Interviewer: The target is a thioesterase domain-containing protein from Pararhizobium polonicum.

Target sequence: MKVLREEGGEVEISLRSRPELTNRKGDIHGGVLASLIDLAASRATRSLGELKGVSTVTLLTNYIAPAQGDITIRATVLKAGRSTSFVDVRICNADGDLAATGSITLRIIR

Starting minibinder: SVKEEALSYLEKLKEAIKEYKNGDKSAVIKKAAEWASEFKELLKNSDFESVEDADESFDYFVEFVSLFNDLAQ

Backbone model:
Amino acid sequence: MKVLREEGGEVEISLRSRPELTNRKGDIHGGVLASLIDLAASRATRSLGELKGVSTVTLLTNYIAPAQGDITIRATVLKAGRSTSFVDVRICNADGDLAATGSITLRIIR
Amino acid sequence: SVKEEALSYLEKLKEAIKEYKNGDKSAVIKKAAEWASEFKELLKNSDFESVEDADESFDYFVEFVSLFNDLAQ
Repeated sequence: MKVLREEGGEVEISLRSRPELTNRKGDIHGGVLASLIDLAASRATRSLGELKGVSTVTLLTNYIAPAQGDITIRATVLKAGRSTSFVDVRICNADGDLAATGSITLRIIR
Repeated sequence: SVKEEALSYLEKLKEAIKEYKNGDKSAVIKKAAEWASEFKELLKNSDFESVEDADESFDYFVEFVSLFNDLAQ
């Protein structure tokens, strides 16, 4: 797994698929995708500046298509207030097609 | 280091999975869920020494979550 960007409210991560991450059809587990979405959103918010931490308030995930092979996870902070951050996350397959989305609300701990 | 802590979570889960083959799966799942929560909080809220340490820590986490999903269903 490679963290390609983590700055300015943006996170980009590439994940190479491995047999231990997938079901028998080669699909990456939905639980893995949800965890990556939460992690990427948290890191994106922290990349905005000095924070003690973040805590997830709401995580909404949509599974659009099977995530197979290598994937890219992109998190973008849409807005960060004093106590709350709103983050959009997209997971794309290697061909660029959308596999999953996330809409996350985080509490900011200063 | 965060990387070393991350690896220790993965190693603990692997060992627990090996041991439950002779024991209670429910107890292992409950413990794994506690570790999953702690591990996620570690990665969400820690500063990494380098990009490479972050890469390795995230790899350990993804493998952990996959093993946990297999264990729990």

Designer: All structures and effects on binding here are computed, and none is measured.

Interviewer: What happens with L43D, E63R and S66R in the binder?

Designer: L43 contacts target L39 and R43, E63 sits near the like-charged target E20, and S66 hydrogen-bonds to E20's backbone and touches target L21. The variant brings a large predicted loss, with no reliable pose. Putting a charge against L39 may be costly, but the mutations can't be separated.

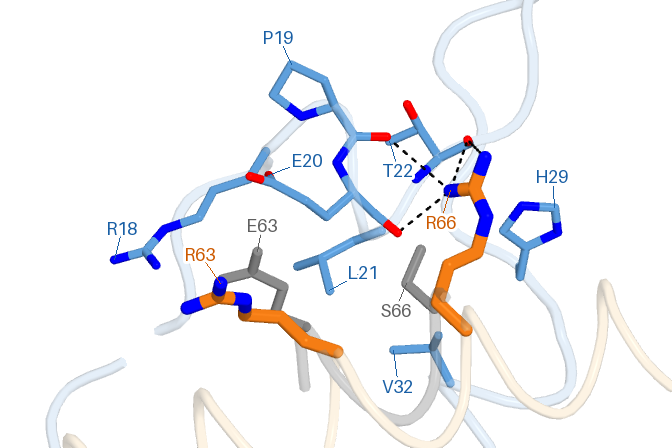
Binder mutations S66R and E63R near target E20 and L21, with old side chains gray, new ones orange and target residues blue. The close-ups each come from a single predicted structure, whose polar contacts are dashed; a bond that most other predictions lack is treated as absent in the text.

Interviewer: And N45D?

Designer: N45, in the binder's second helix, rests on target G53 and hydrogen-bonds to the backbones of V54 and R46. Computed binding goes down. Aspartate keeps only the R46 bond, probably because it lacks the amide that can donate a hydrogen bond to the target's strand.

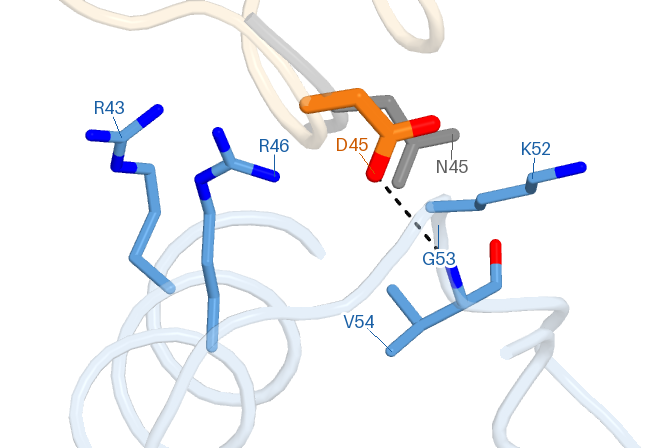
N45D beside target R46, G53 and V54.

Interviewer: How about L43F, K44I and D55K?

Designer: L43 lies against target L39. K44 pairs with target D38, touches L39 and S42, and hydrogen-bonds to R46 and T56, while D55 meets target M1, K2 and V3. Predicted binding is much weaker, and no dependable pose emerges. Losing lysine's polar contacts is one possible cause.

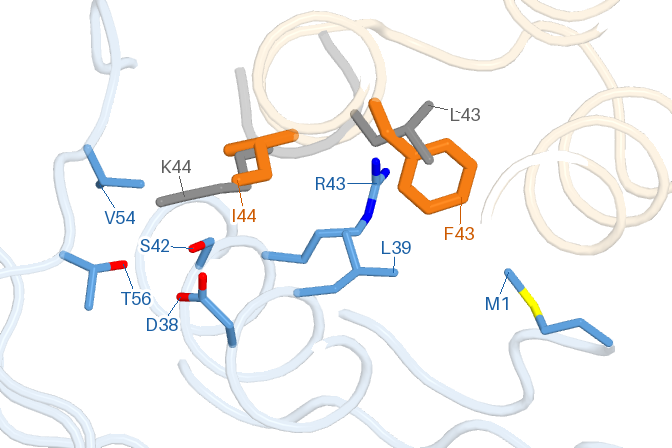
K44I and L43F near target D38, L39 and T56.

Interviewer: What do E41K and V62S do?

Designer: E41 only grazes target V54, whereas V62, in the third helix, nestles against target M1, L21 and L36. The result is a predicted loss. K41 makes no lasting contact and S62 keeps only L21, so I suspect serine is too small and polar for this hydrophobic patch.

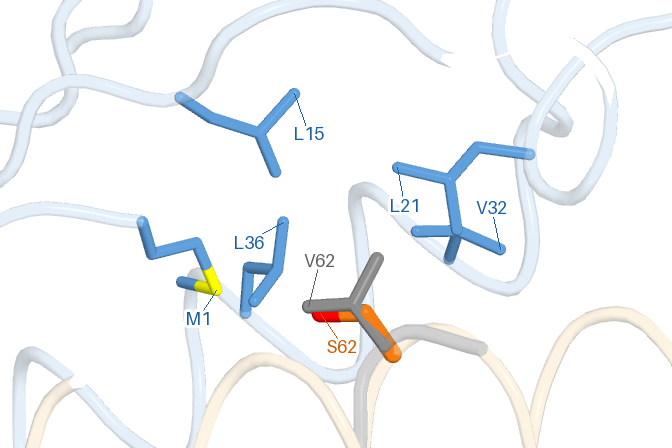
V62S among target M1, L21 and L36.

Interviewer: What about D59Q, F61W and N69S?

Designer: D59 contacts target M1 and forms a salt bridge with R18, F61 covers target S35 and L39, and N69 brushes target H29, G31 and V32. Computed binding drops. Neutral Q59 loses the bridge, W61 hydrogen-bonds to S35 but leaves L39, and S69 only skims H29. Any of these could contribute.

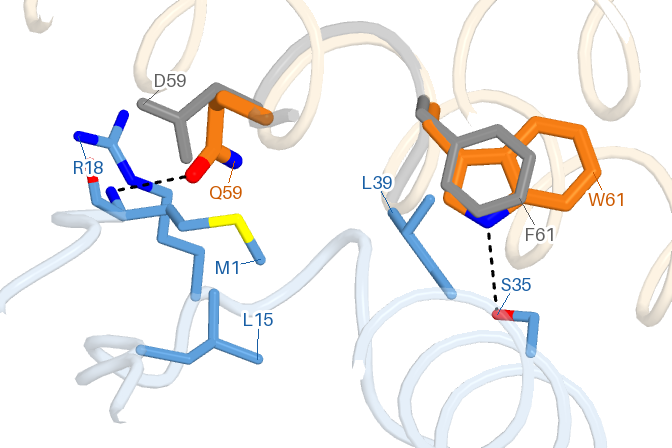
D59Q and F61W near target R18, S35 and L39.

Interviewer: And L43K with S66M?

Designer: The leucine touches target L39 and R43, and the serine target E20 and L21. There is a large predicted loss, without a trustworthy pose. A charge at binder position 43 or bulk at 66 could explain it.

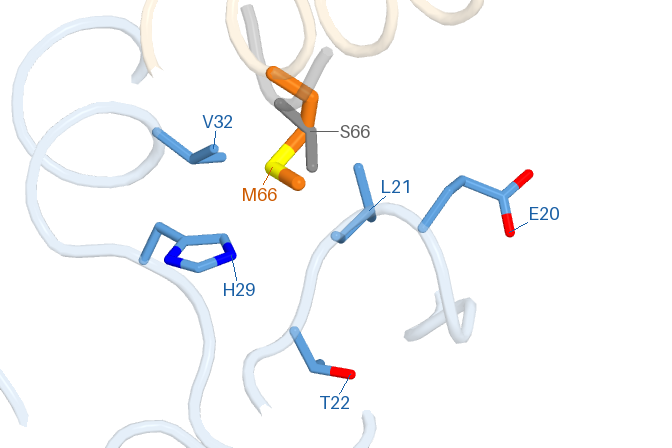
S66M near target E20 and L21.

Interviewer: What does K44L do alone?

Designer: It replaces the lysine that bridges to target D38 and hydrogen-bonds to T56. Computed binding falls sharply, and no convincing pose remains. Leucine, like isoleucine earlier, can make neither side-chain bond, which suggests this site needs a long side chain with a charged tip.

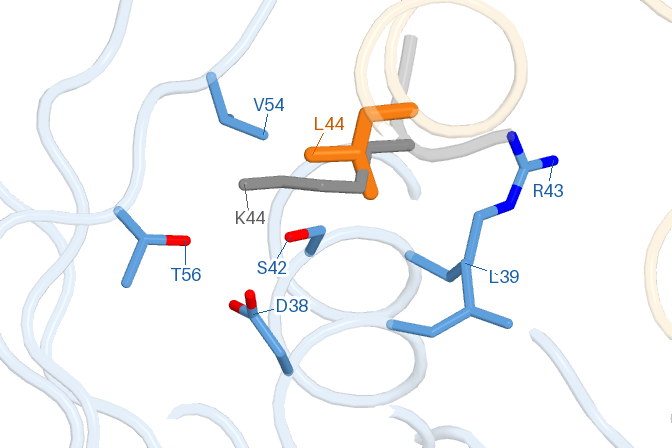
K44L near target D38, S42 and T56.

Interviewer: How do V62L and S66G fare?

Designer: V62 sits on target M1, L21 and L36, and S66 bonds to target E20's backbone. This is a predicted gain, and the variant becomes the parent sequence. L62 reaches target M1, L15 and R18, G66 makes little contact, and binder V65 now meets target L21. Leucine may fill the patch more fully while glycine makes room, though neither is tested alone.

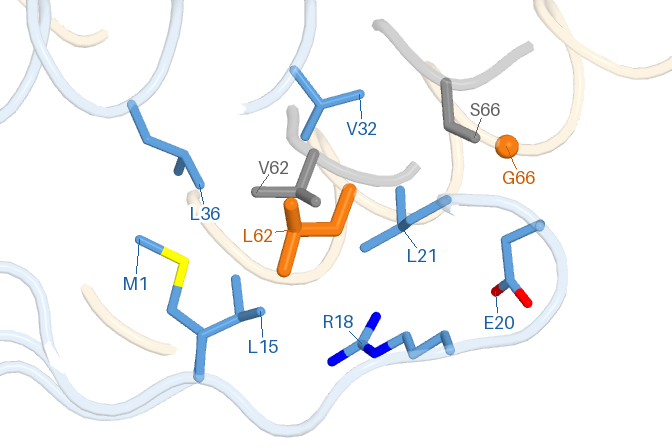
V62L and S66G near target M1, L15, R18 and L21.

Interviewer: What about N69E?

Designer: In the new parent sequence, N69 hydrogen-bonds to target E20's backbone. Predicted binding is stronger, so E69 is carried forward. It lies against target H29 and bonds to the backbone of G31. That glycine is near the start of a helix, where exposed backbone NH groups plausibly welcome a carboxylate.

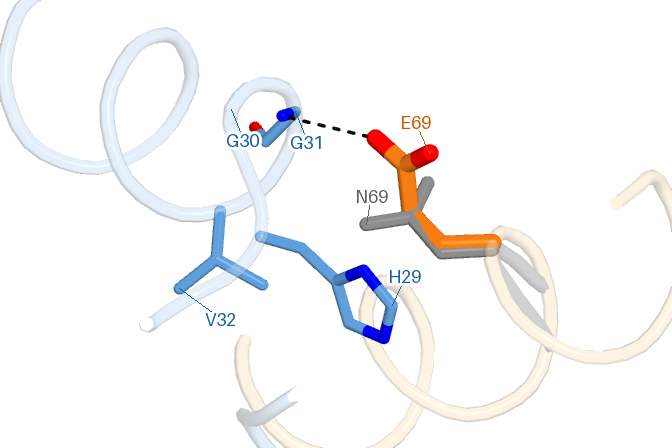
N69E near target H29 and G31, with the old binder overlaid on the new pose.

Interviewer: And D55T, F58E and E63M?

Designer: D55 touches target V3 and pairs with R43, F58 lies on target M1, L39 and R43, and E63 presses against the like-charged target E20. Computed binding goes up, and all three join the parent sequence. T55 touches M1 and hydrogen-bonds to R43, E58 adds a salt bridge to R43 while keeping M1 and L39, and M63 rests on E20 without repulsion. Better charge matching is a likely reason, but no single mutation can take the credit.

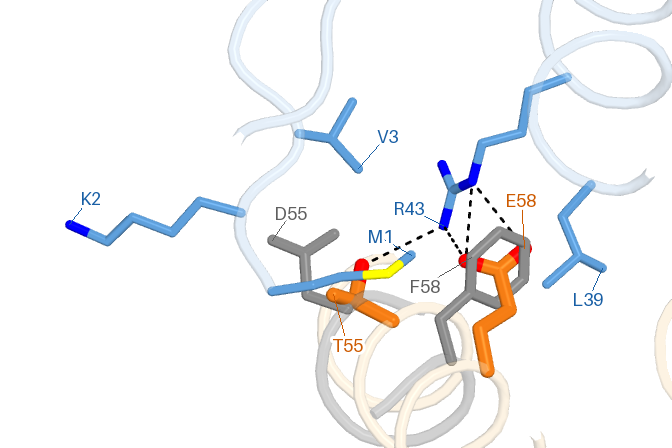
F58E and D55T near target M1, L39 and R43.

Interviewer: What happens with F61Y and L67V?

Designer: F61 now rests on target S35, and L67 hardly reaches target E20. Predicted binding is weaker. V67 gains packing and a backbone bond with E20, but Y61 loses most contact with S35, and binder L43 leaves target L39. The added hydroxyl may fit poorly against the target's helix.

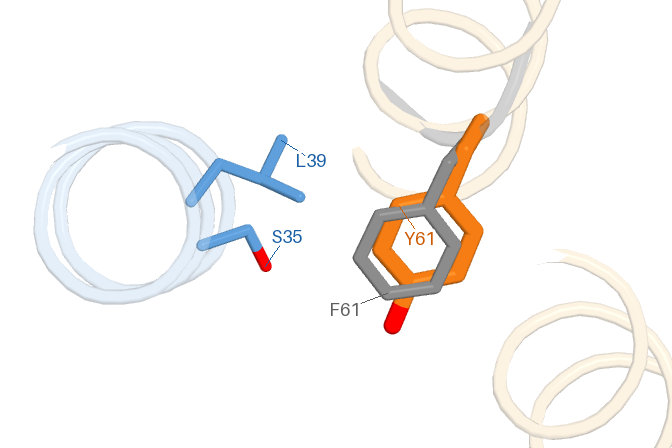
F61Y beside target S35 and L39.

Interviewer: And D59E?

Designer: D59 bonds to target M1's backbone and pairs with R18. Computed binding is essentially unchanged, so the parent sequence stays. Glutamate keeps both bonds and adds packing on target M1 and L15, while binder N45 loses its bond to target V54. Either acid appears to serve.

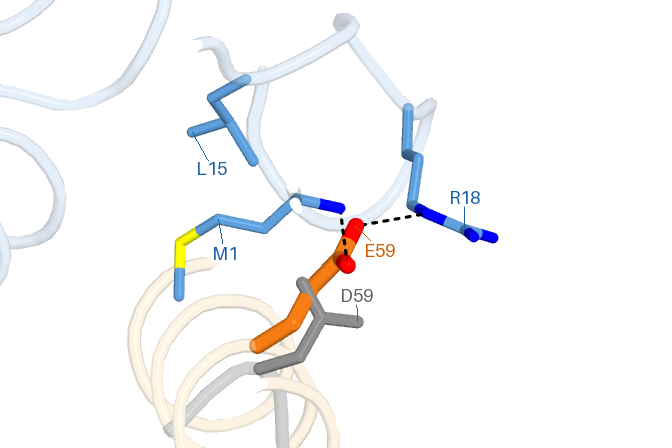
D59E near target M1, L15 and R18.

Interviewer: How about D70L?

Designer: D70 hydrogen-bonds to target H29. The mutation gives a predicted loss. Leucine still touches the histidine, but nonpolar contact apparently doesn't make up for the missing bond.

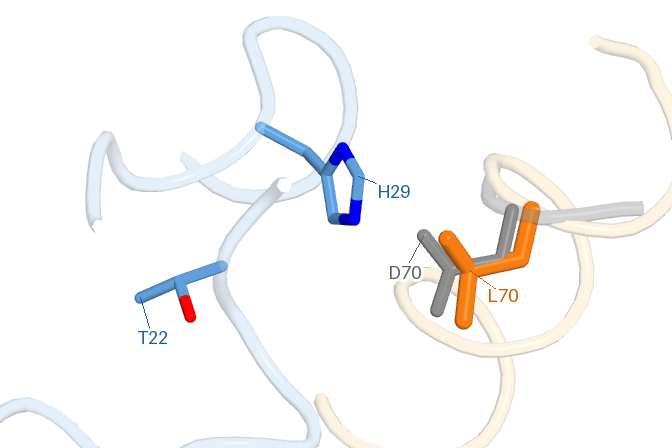
D70L near target T22 and H29.

Interviewer: What do N45H, F61Y and V65L do?

Designer: N45 bonds to target V54's backbone, F61 sits on target S35, and V65 fits against target G31 and V32. Computed binding goes down steeply. H45 has no stable contact, Y61 and L65 only graze the target, and binder K44 loses its bridge to target D38. Larger side chains may disturb the seating of both helices.

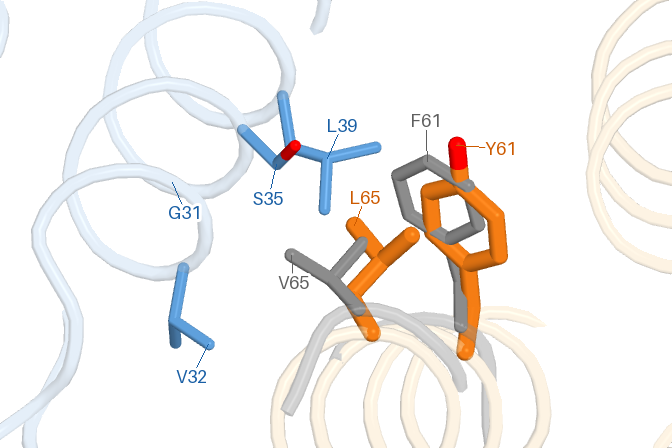
V65L and F61Y near target G31, V32 and S35.

Interviewer: And D59E together with L67V?

Designer: D59 holds target M1 and R18, while L67 just brushes target E20. Predicted binding stays about level, and neither is kept. E59 retains its bonds and V67 moves onto E20. Binder K14 gains a bridge to E20 as K44 loses its own to target D38, perhaps an even trade. Since V67 is tolerated here, F61Y is the likelier cause of their joint predicted loss earlier.

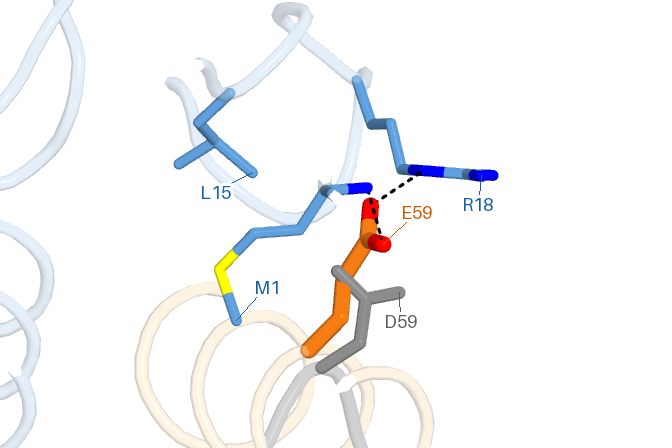
D59E beside target M1, L15 and R18.

Interviewer: What about K40R, M63A and E69K?

Designer: K40 pairs with target D38, M63 lies on target E20, and E69 touches target H29 and bonds to G31's backbone. Computed binding declines. R40 loses the bridge, A63 makes only faint contacts, and K69 keeps H29 but loses G31. That fits a preference for an acid at binder position 69, although the other mutations may share the blame.

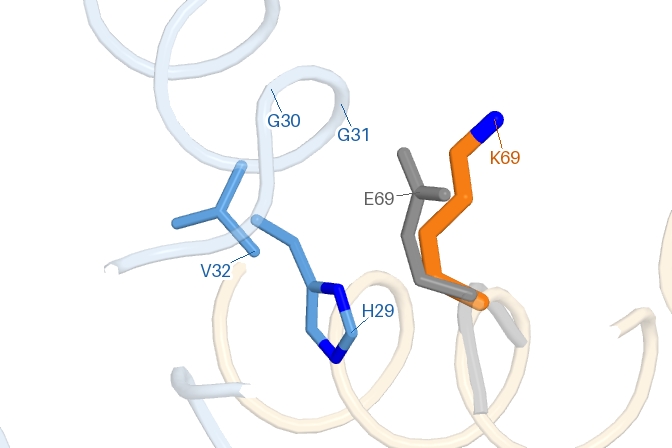
E69K near target H29 and G31.

Interviewer: Which design comes out best?

Designer: The one carrying D55T, F58E, V62L, E63M, S66G and N69E, which shows a large predicted gain over the start and a confidently modelled interface.

Final sequence: SVKEEALSYLEKLKEAIKEYKNGDKSAVIKKAAEWASEFKELLKNSDFESVEDATESEDYFLMFVGLFEDLAQ

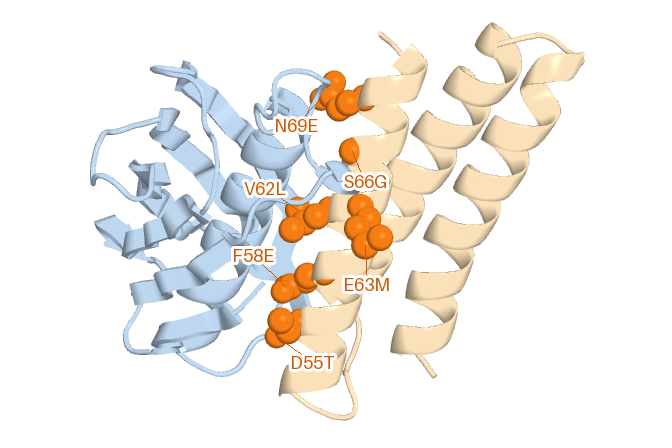
The final complex, with the target pale blue, the binder pale orange and side chains that differ from the start as orange spheres.

Interviewer: What does this target want from a binder?

Designer: On the second helix, the predictions favor lysine at 44, reaching target D38 and T56, and asparagine at 45 for target V54's backbone. Binder K40 also pairs with D38, and L43 covers target L39.

On the third helix, they favor glutamate at 69 against target H29 and G31, a hydrogen-bonding aspartate at 70, and either acid at 59 for target R18. Combined mutations support binder T55 and E58 facing target R43, uncharged M63 beside target E20, and glycine at 66. Binder F61, L62 and V65 supply nonpolar packing, on target S35, L36 and V32 respectively in the final model.

The predictions argue most directly against leucine at binder positions 44 or 70 and aspartate at 45. With less certainty, they discourage replacing L43, a small polar residue at 62, a positive charge at 69, and extra bulk at 61, 65 or 66.